A glutamate stood in a loop at the edge of the binding site, a negative charge next to strands rich in isoleucine and leucine. The site belonged to a copper-binding protein from Paracoccus, shown here as what may be a single domain. Every structure and outcome below came from computational prediction, and no binding was measured in the laboratory.

Target sequence: MNGKFVAIAFLTANMAFSASAQPAPLEELFLKVAAGEDGKPTISQDEFQLSKNEYYRLNFVCAEDAGDTGFQFESVPLLSNSHLRVISIEGQEIHIQGLSFHALQCDEAGTIRFSFYPIRSGTFEFTVQDHEEPANIIRGKFVVE

Starting minibinder: VINDDYYENYKFRLTVIFKKKDGKIFKLIWLIGDDEEAKEATRKFRKLSKYGEVEITIERRKKKR

Predicted structure:
Amino acid sequence: MNGKFVAIAFLTANMAFSASAQPAPLEELFLKVAAGEDGKPTISQDEFQLSKNEYYRLNFVCAEDAGDTGFQFESVPLLSNSHLRVISIEGQEIHIQGLSFHALQCDEAGTIRFSFYPIRSGTFEFTVQDHEEPANIIRGKFVVE
Amino acid sequence: VINDDYYENYKFRLTVIFKKKDGKIFKLIWLIGDDEEAKEATRKFRKLSKYGEVEITIERRKKKR
């Protein structure tokens, strides 16, 4: 109440009303990748449990010590069975409904996010790799009920 | 919307390289079905130029065998 009270009903007013206007549910998923001790990519989790027709946002997070070659995320199976909506690169959003990606790559620390709905049940593989020759690849999966 | 047909029948590969002002680099690789999608995708990703350097490269898919 300080700067405004002020006796205003402000504490009960605009901020509370703003909280009542909400978008559709969005569940955040986090896939963090870093270089392991052996120089290979490591990921924070290798399985995501999802529900068909629910709205998610995957955060592909590259750690500050993301190795010399950066990391690349791919999941054609998931994307072939989902509707993509928005991609965000370090907070800059692009509405991509109707498009899809083959790969997302970070060069150093940073975050790429994409929002999507799975539209079919199944188990859909993803990969995270570096750009060594041969590439070091780690695999995981999305399980859609 | 991507599906099996989309991945089998894409016409262009669109690469977006975005370099932020702090030097971080991000690369997105997109599969594009026709000329109109390529134009629309280019227009959308060019908006990133307000926040850094954007390079957009479009390559026609080589004929399938």
């Amino acid at each position: 109440m300080n700067g405004k009270f002020v006796a205003i009903a402000f504490l009960t007013a605009n901020m509370a009303f703003s909280a009542s206007a909400q978008p559709a549910p969005l569940e955040e998923l986090f896939l963090k990748v870093a270089a392991g001790e052996d120089g290979k990519p490591t990921i924070s989790q290798d399985e995501f449990q999802l529900s068909k027709n629910e709205y998610y946002r995957l955060n592909f997070v590259c750690a500050e010590d993301a190795g010399d070659t950066g990391f690349q995320f791919e999941s054609v199976p998931l994307l072939s069975n989902s509707h993509l909506r928005v991609i965000s690169i370090e907070g800059q959003e692009i509405h991509i409904q109707g498009l899809s990606f083959h790969a997302l790559q970070c060069d150093e620390a940073g975050t790429i996010r994409f929002s999507f709905y799975p539209i079919r049940s199944g188990t859909f593989e993803f990969t995270v790799q570096d750009h060594e020759e041969p590439a070091n690849i780690i695999r995981g999966k999305f399980v859609v009920e | 919307v991507i599906n099996d047909d989309y991945y089998e029948n894409y016409k262009f590969r669109l690469t977006v390289i975005f370099k932020k002002k702090d030097g971080k680099i991000f690369k997105l690789i997109w599969l594009i079905g026709d000329d109109e999608e390529a134009k629309e995708a280019t227009r959308k990703f060019r908006k990133l130029s307000k926040y850094g350097e954007v390079e957009i490269t479009i390559e026609r898919r080589k004929k399938k065998r």

The binder's second strand paired with the target backbone between S100 and D107, laying F26, L28 and W30 against hydrophobic side chains. Binder K20 and K24 formed salt bridges with the glutamate, target E90. The binder's first helix lay near target V76, and its second near target I94. Each design was made from the incumbent, the best design so far, and compared with it. All substitutions were in the binder.

## Design 1: D4→E

With D4→E in the first helix, the design was neither a better nor a poorer predicted binder. The aspartate had only grazed target S80, whereas the longer glutamate formed a salt bridge with target R120. The new charge pair brought no evident benefit, and the starting design remained the incumbent.

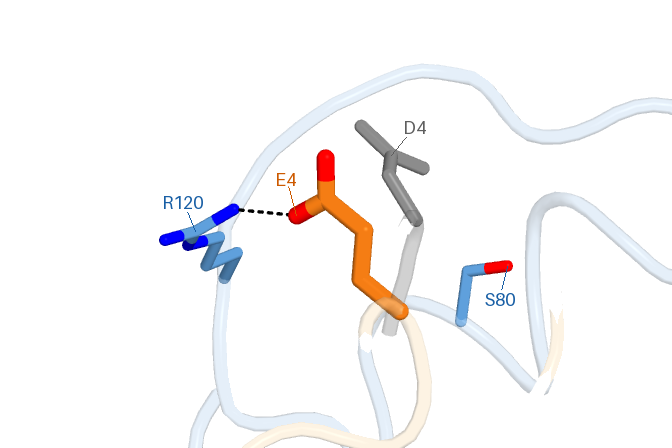
D4→E beside target S80 and R120, with the old side chain in gray, the new one in orange and target residues in blue. Only one of the repeated predictions is pictured each time, with dashes for its possible hydrogen bonds; the text follows the consensus of the predictions, so the two can differ.

## Design 2: I25→A, F26→N, K47→R

Together, I25→A, F26→N and K47→R made a poorer predicted binder. On the second strand, A25 kept the backbone hydrogen bond to target D107 but lost the packing there. N26 bonded to the D107 backbone and still touched target I89, C106 and I112, but gave up E90 and G110. Position 47, in the second helix, had no stable contact with either side chain. The binder shifted, losing the K24 salt bridge, L28's contact with target I112 and L31's backbone bond to target S100. Reduced hydrophobic bulk on the strand was a plausible cause, though no substitution was isolated.

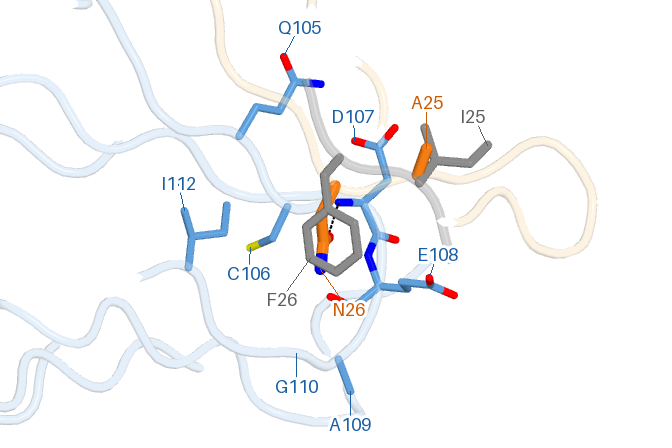
F26→N and I25→A near target C106, D107, G110 and I112.

## Design 3: K24→M

K24→M, on the second strand, gave a poorer predicted binder. The lysine had paired with target E90 and rested against A109, and the variant could not be placed reliably on the target. Methionine is similar in length but uncharged, which suggested that the positive charge mattered.

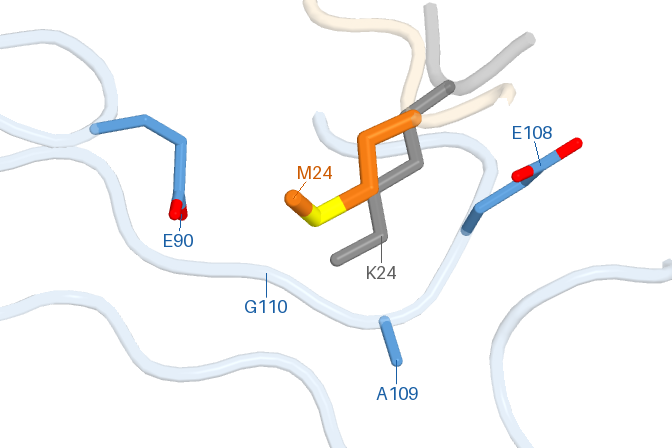
K24→M near target E90 and A109.

## Design 4: N3→L

After N3→L in the first helix, the design was about as good a predicted binder as the incumbent. Leucine settled against target S80, which the asparagine had only brushed. Binder W30 gained target L84 while L28 lost target I112. These small exchanges seemed to balance, and the substitution was not kept.

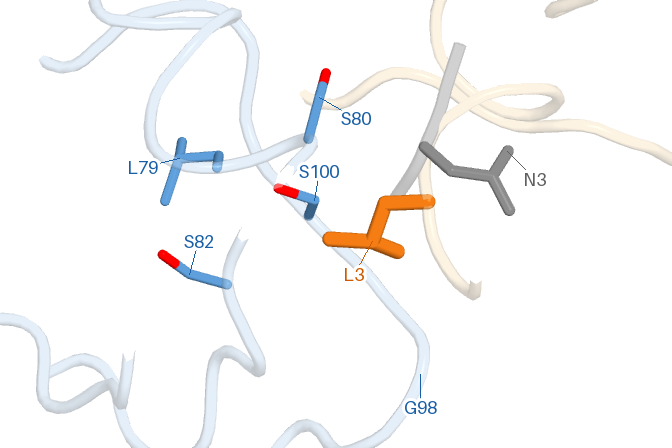
N3→L near target L79, S80 and S82.

## Design 5: D4→E, K20→I, F26→W

The combination of D4→E, K20→I and F26→W was a much poorer predicted binder. It had no reliable modelled position, so its contacts could not be read. K20→I removed a first-strand partner for target E90, and F26→W put a larger ring where phenylalanine had fitted among target I89, C106 and I112. Since D4→E alone had been neutral, lost charge or crowding seemed the likelier explanations.

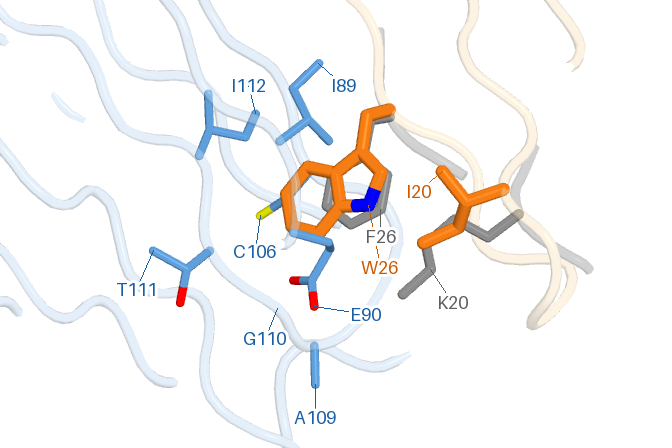
F26→W and K20→I near target I89, E90, C106 and I112.

## Design 6: K24→L, F45→A, K47→R

A poorer predicted binder resulted from K24→L, F45→A and K47→R. How it sat on the target was uncertain. Leucine could not replace K24's salt bridge to target E90, and alanine removed the second-helix ring that had leaned on target I94. K47 had made no lasting contact. The result agreed with design 3 on the value of lysine at 24, although the substitutions could not be separated.

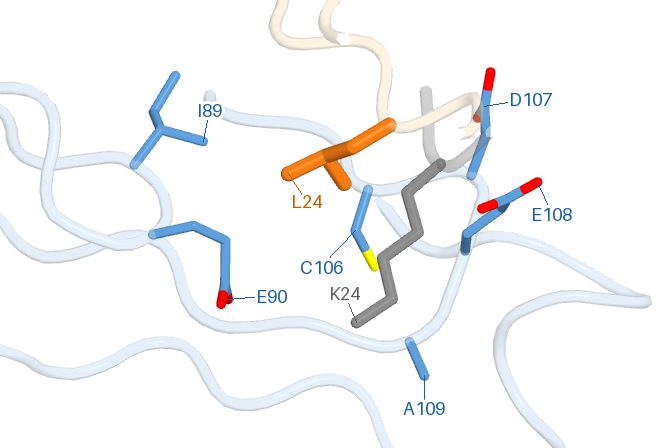
K24→L near target E90 and A109.

## Design 7: L28→H

L28→H, in the middle of the second strand, produced a poorer predicted binder. Leucine had nestled among target I87, I89 and I112, and no dependable arrangement emerged with histidine. A polar ring probably suited this patch badly, since isoleucine side chains offer its nitrogens no hydrogen-bond partners.

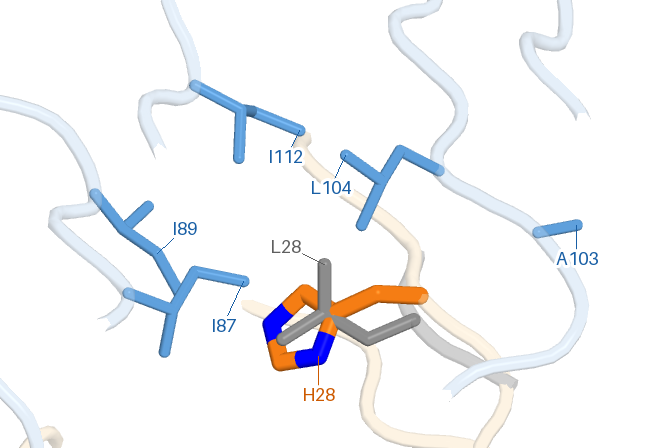
L28→H facing target I87, I89 and I112.

## Design 8: Y7→F

The design with Y7→F in the first helix was an essentially unchanged predicted binder. Tyrosine had touched target V76 and hydrogen-bonded to the F101 backbone. Phenylalanine lost that bond but lay against target V76, L79, S80 and S100, while binder N3 also closed on S80. Broader packing may have compensated for the missing hydroxyl. The incumbent kept its tyrosine.

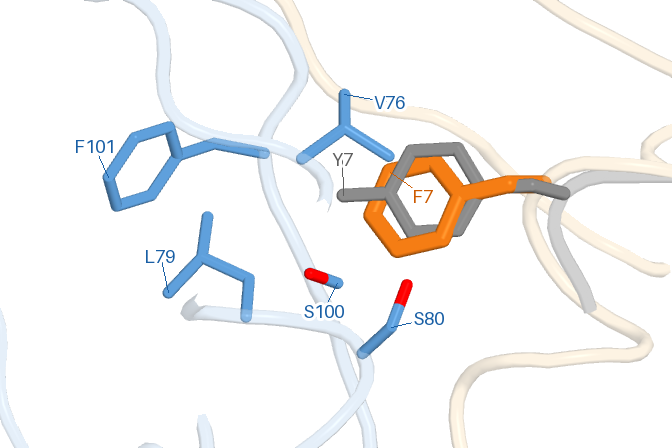
Y7→F near target V76, L79, S80, S100 and F101.

## Design 9: L31→I

L31→I, on the second strand, made a much better predicted binder. Isoleucine kept the backbone hydrogen bond to target S100, though it lost leucine's packing on H102. The gains appeared at the binder's N-terminus, where V1 met target R120, and N3 bonded to the target L79 backbone and pressed against S80. Side chains that branch close to the backbone favor strand geometry, so isoleucine may have steadied the strand and helped seat the first helix. This design became the incumbent.

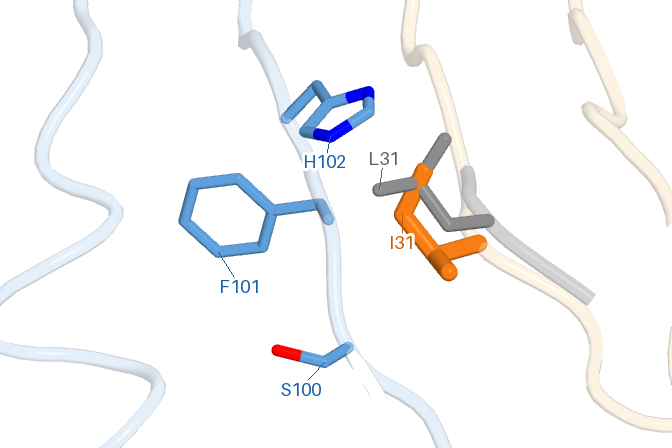
L31→I beside target S100, F101 and H102.

## Design 10: E37→F

With E37→F in the second helix, the design was a much poorer predicted binder. Glutamate had scarcely reached target G98, whereas phenylalanine lay on I96 and L99. Binder Y6 also gained target V76, and L48 gained target Q92. However, the V1 and N3 contacts acquired in design 9 disappeared. The ring may have tilted the binder, adding hydrophobic contact at the expense of the first helix's fit.

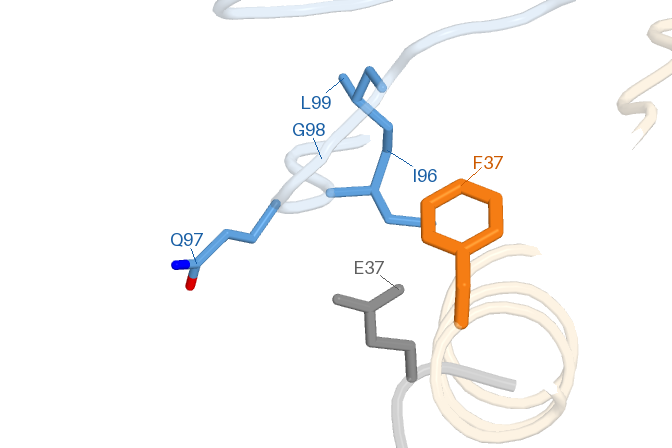
E37→F near target I96, G98 and L99.

## Design 11: W30→M

Replacing the second strand's tryptophan, W30→M, gave a poorer predicted binder. The indole had spanned target I87, I96, L99, S100 and F101, of which methionine reached only S100 and F101. Binder L48 picked up target Q92, but the same V1 and N3 contacts were lost. A slender chain apparently could not fill this broad hydrophobic hollow.

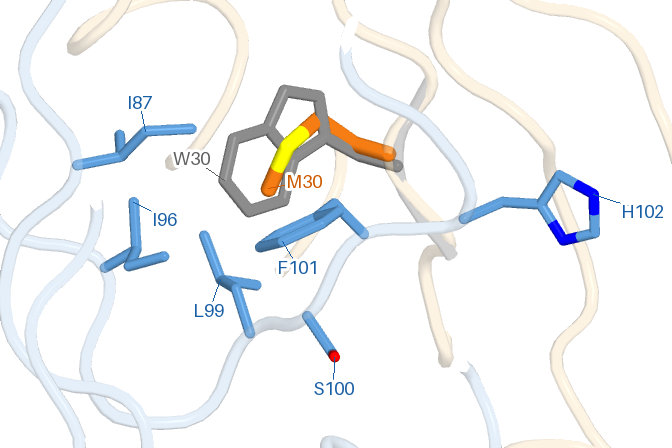
W30→M among target I87, I96, L99, S100 and F101.

## Design 12: D4→E, Y6→L, I25→V

D4→E, Y6→L and I25→V together yielded a better predicted binder. In the first helix, E4 retained the salt bridge to target R120 that D4 had by then formed, and added a backbone hydrogen bond with target S80. L6 lay against target L99, a hydrophobic match, where tyrosine had met S100. On the strand, V25 preserved both the backbone bond and the packing with target D107. A better-seated helix could explain the gain, but no single substitution could be credited. All three were carried into the new incumbent.

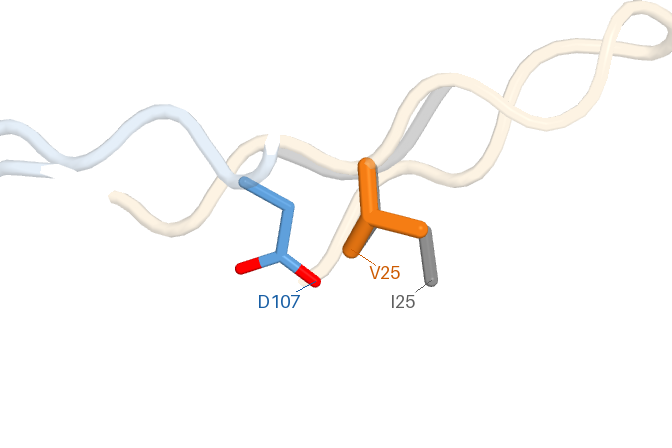
I25→V beside target D107.

## Design 13: L6→F, V25→I, W30→F

The design carrying L6→F, V25→I and W30→F was a much poorer predicted binder. F6 left target L99 and only skimmed S100, while I25 held target D107 as valine had. F30 kept target I96, L99 and F101 but fell short of I87 and S100. Binder L28 gained target I112 and F45 gained target I87, yet N3 lost its hold on target L79, S80 and S82. The smaller ring at 30, the bulkier residue at 6, or both may have unsettled the first helix.

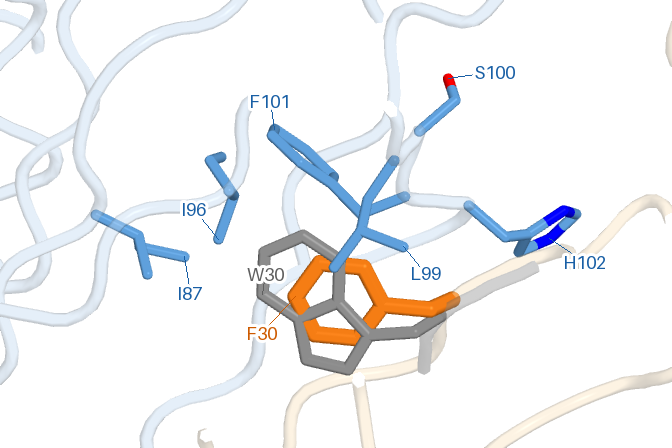
W30→F among target I87, I96, L99, S100 and F101.

## Design 14: F26→Y, I31→L, K44→F

A much poorer predicted binder came from F26→Y, I31→L and K44→F. Its placement was too uncertain to show contacts. Tyrosine added a hydroxyl to the ring that had sat between target I89 and I112. Phenylalanine replaced a second-helix lysine that had touched target I94 and bonded to the H95 backbone. I31→L undid the gain of design 9 and probably contributed, leaving the effects of the other two unresolved.

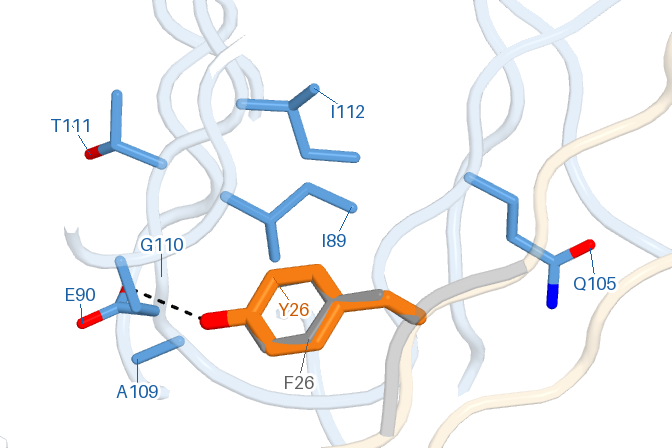
F26→Y near target I89, E90, G110 and I112.

## Design 15: L28→F

L28→F made the design a much poorer predicted binder. In the incumbent, this strand leucine touched target I87, I89 and L104. Phenylalanine kept those and added I112, while binder I32 reached target L99, so the contacts did not explain the loss. Taken with the histidine result, it suggested that a rigid ring fitted this space less well than leucine.

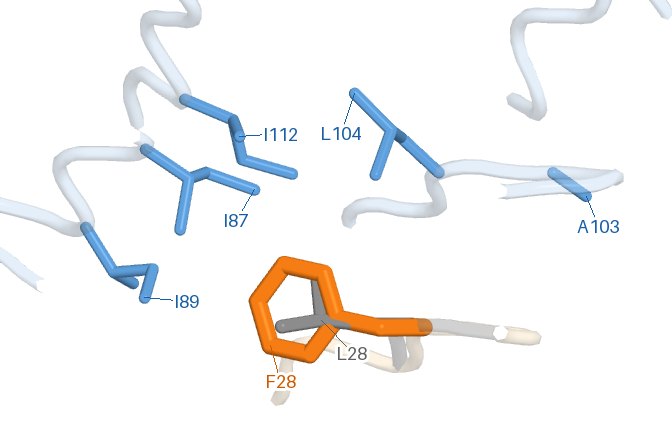
L28→F facing target I87, I89, L104 and I112.

## Design 16: Y7→N

Y7→N, in the first helix, led to a much poorer predicted binder. By now the tyrosine covered target V76, L79, S80 and S100 through H102, with hydrogen bonds to S100 and the F101 backbone. Asparagine made only glancing contact with V76 and S80. Because phenylalanine had been tolerated earlier, the ring's bulk appeared more important than its hydroxyl.

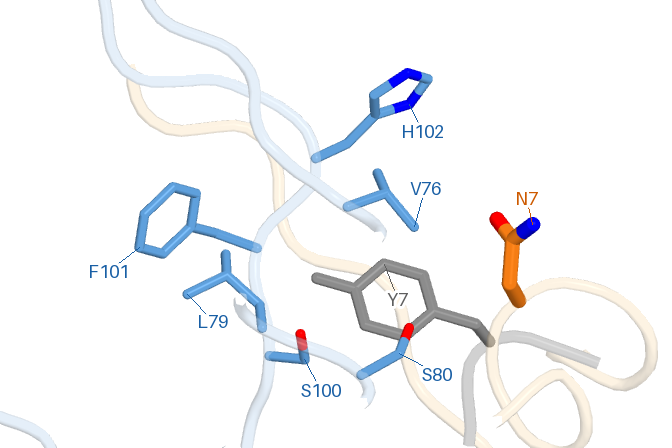
Y7→N near target V76, L79, S80, S100, F101 and H102.

## Design 17: Y7→D, W30→Y, F45→I

With Y7→D, W30→Y and F45→I, the design was a much poorer predicted binder. D7 had no persistent contact with the target. Y30 retained target L99, S100 and F101 but lost I87 and I96, and I45 touched target L99 in place of I94. The first helix also lost the hydrogen bonds from N3 and E4 to the backbone of target L79, S80 and S82. Shrinking positions 7 and 30 had each been unfavorable alone, so both probably contributed.

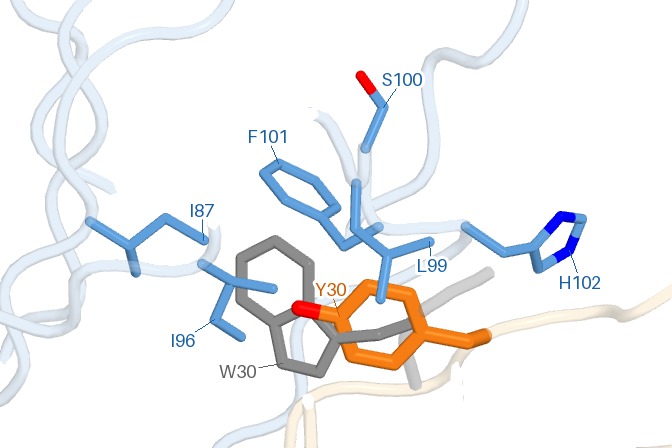
W30→Y among target I87, I96, L99, S100 and F101.

## What the predictions favored

Design 12 was the best overall, carrying D4→E, Y6→L, I25→V and L31→I. It was a much better predicted binder than the start, with a confidently modelled interface.

Final sequence: VINEDLYENYKFRLTVIFKKKDGKVFKLIWIIGDDEEAKEATRKFRKLSKYGEVEITIERRKKKR

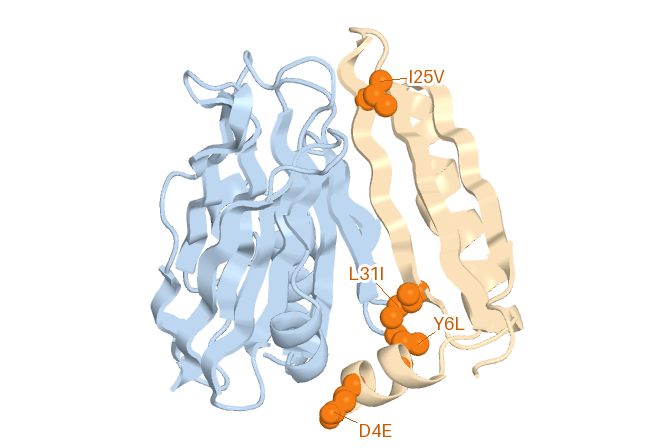
The final complex, with the target in pale blue, the binder in pale orange and the side chains that differ from the start as orange spheres.

The predictions favored a binder strand paired with the target backbone between S100 and D107, with isoleucine at binder position 31 and closely fitted hydrophobic side chains. These were tryptophan at 30 for target I87, I96 and L99, leucine at 28 for target I87, I89 and L104, and phenylalanine at 26 for target I89, C106 and I112, although position 26 was only varied in combinations.

Around the strand, they favored an aromatic ring at binder position 7 near target V76 and L79, and a positive charge at 24 for target E90, which binder K20 also engaged. The best design had N3 and E4 bonded to the backbone around target S80, and L6 against target L99, but their separate contributions were not established.

The predictions disfavored small polar residues at binder position 7, smaller side chains at 30, rings at 28, uncharged replacements at 24 and phenylalanine at 37. Extra hydrophobic contact was no guarantee of better predicted binding, particularly when the first helix lost its hold near target S80.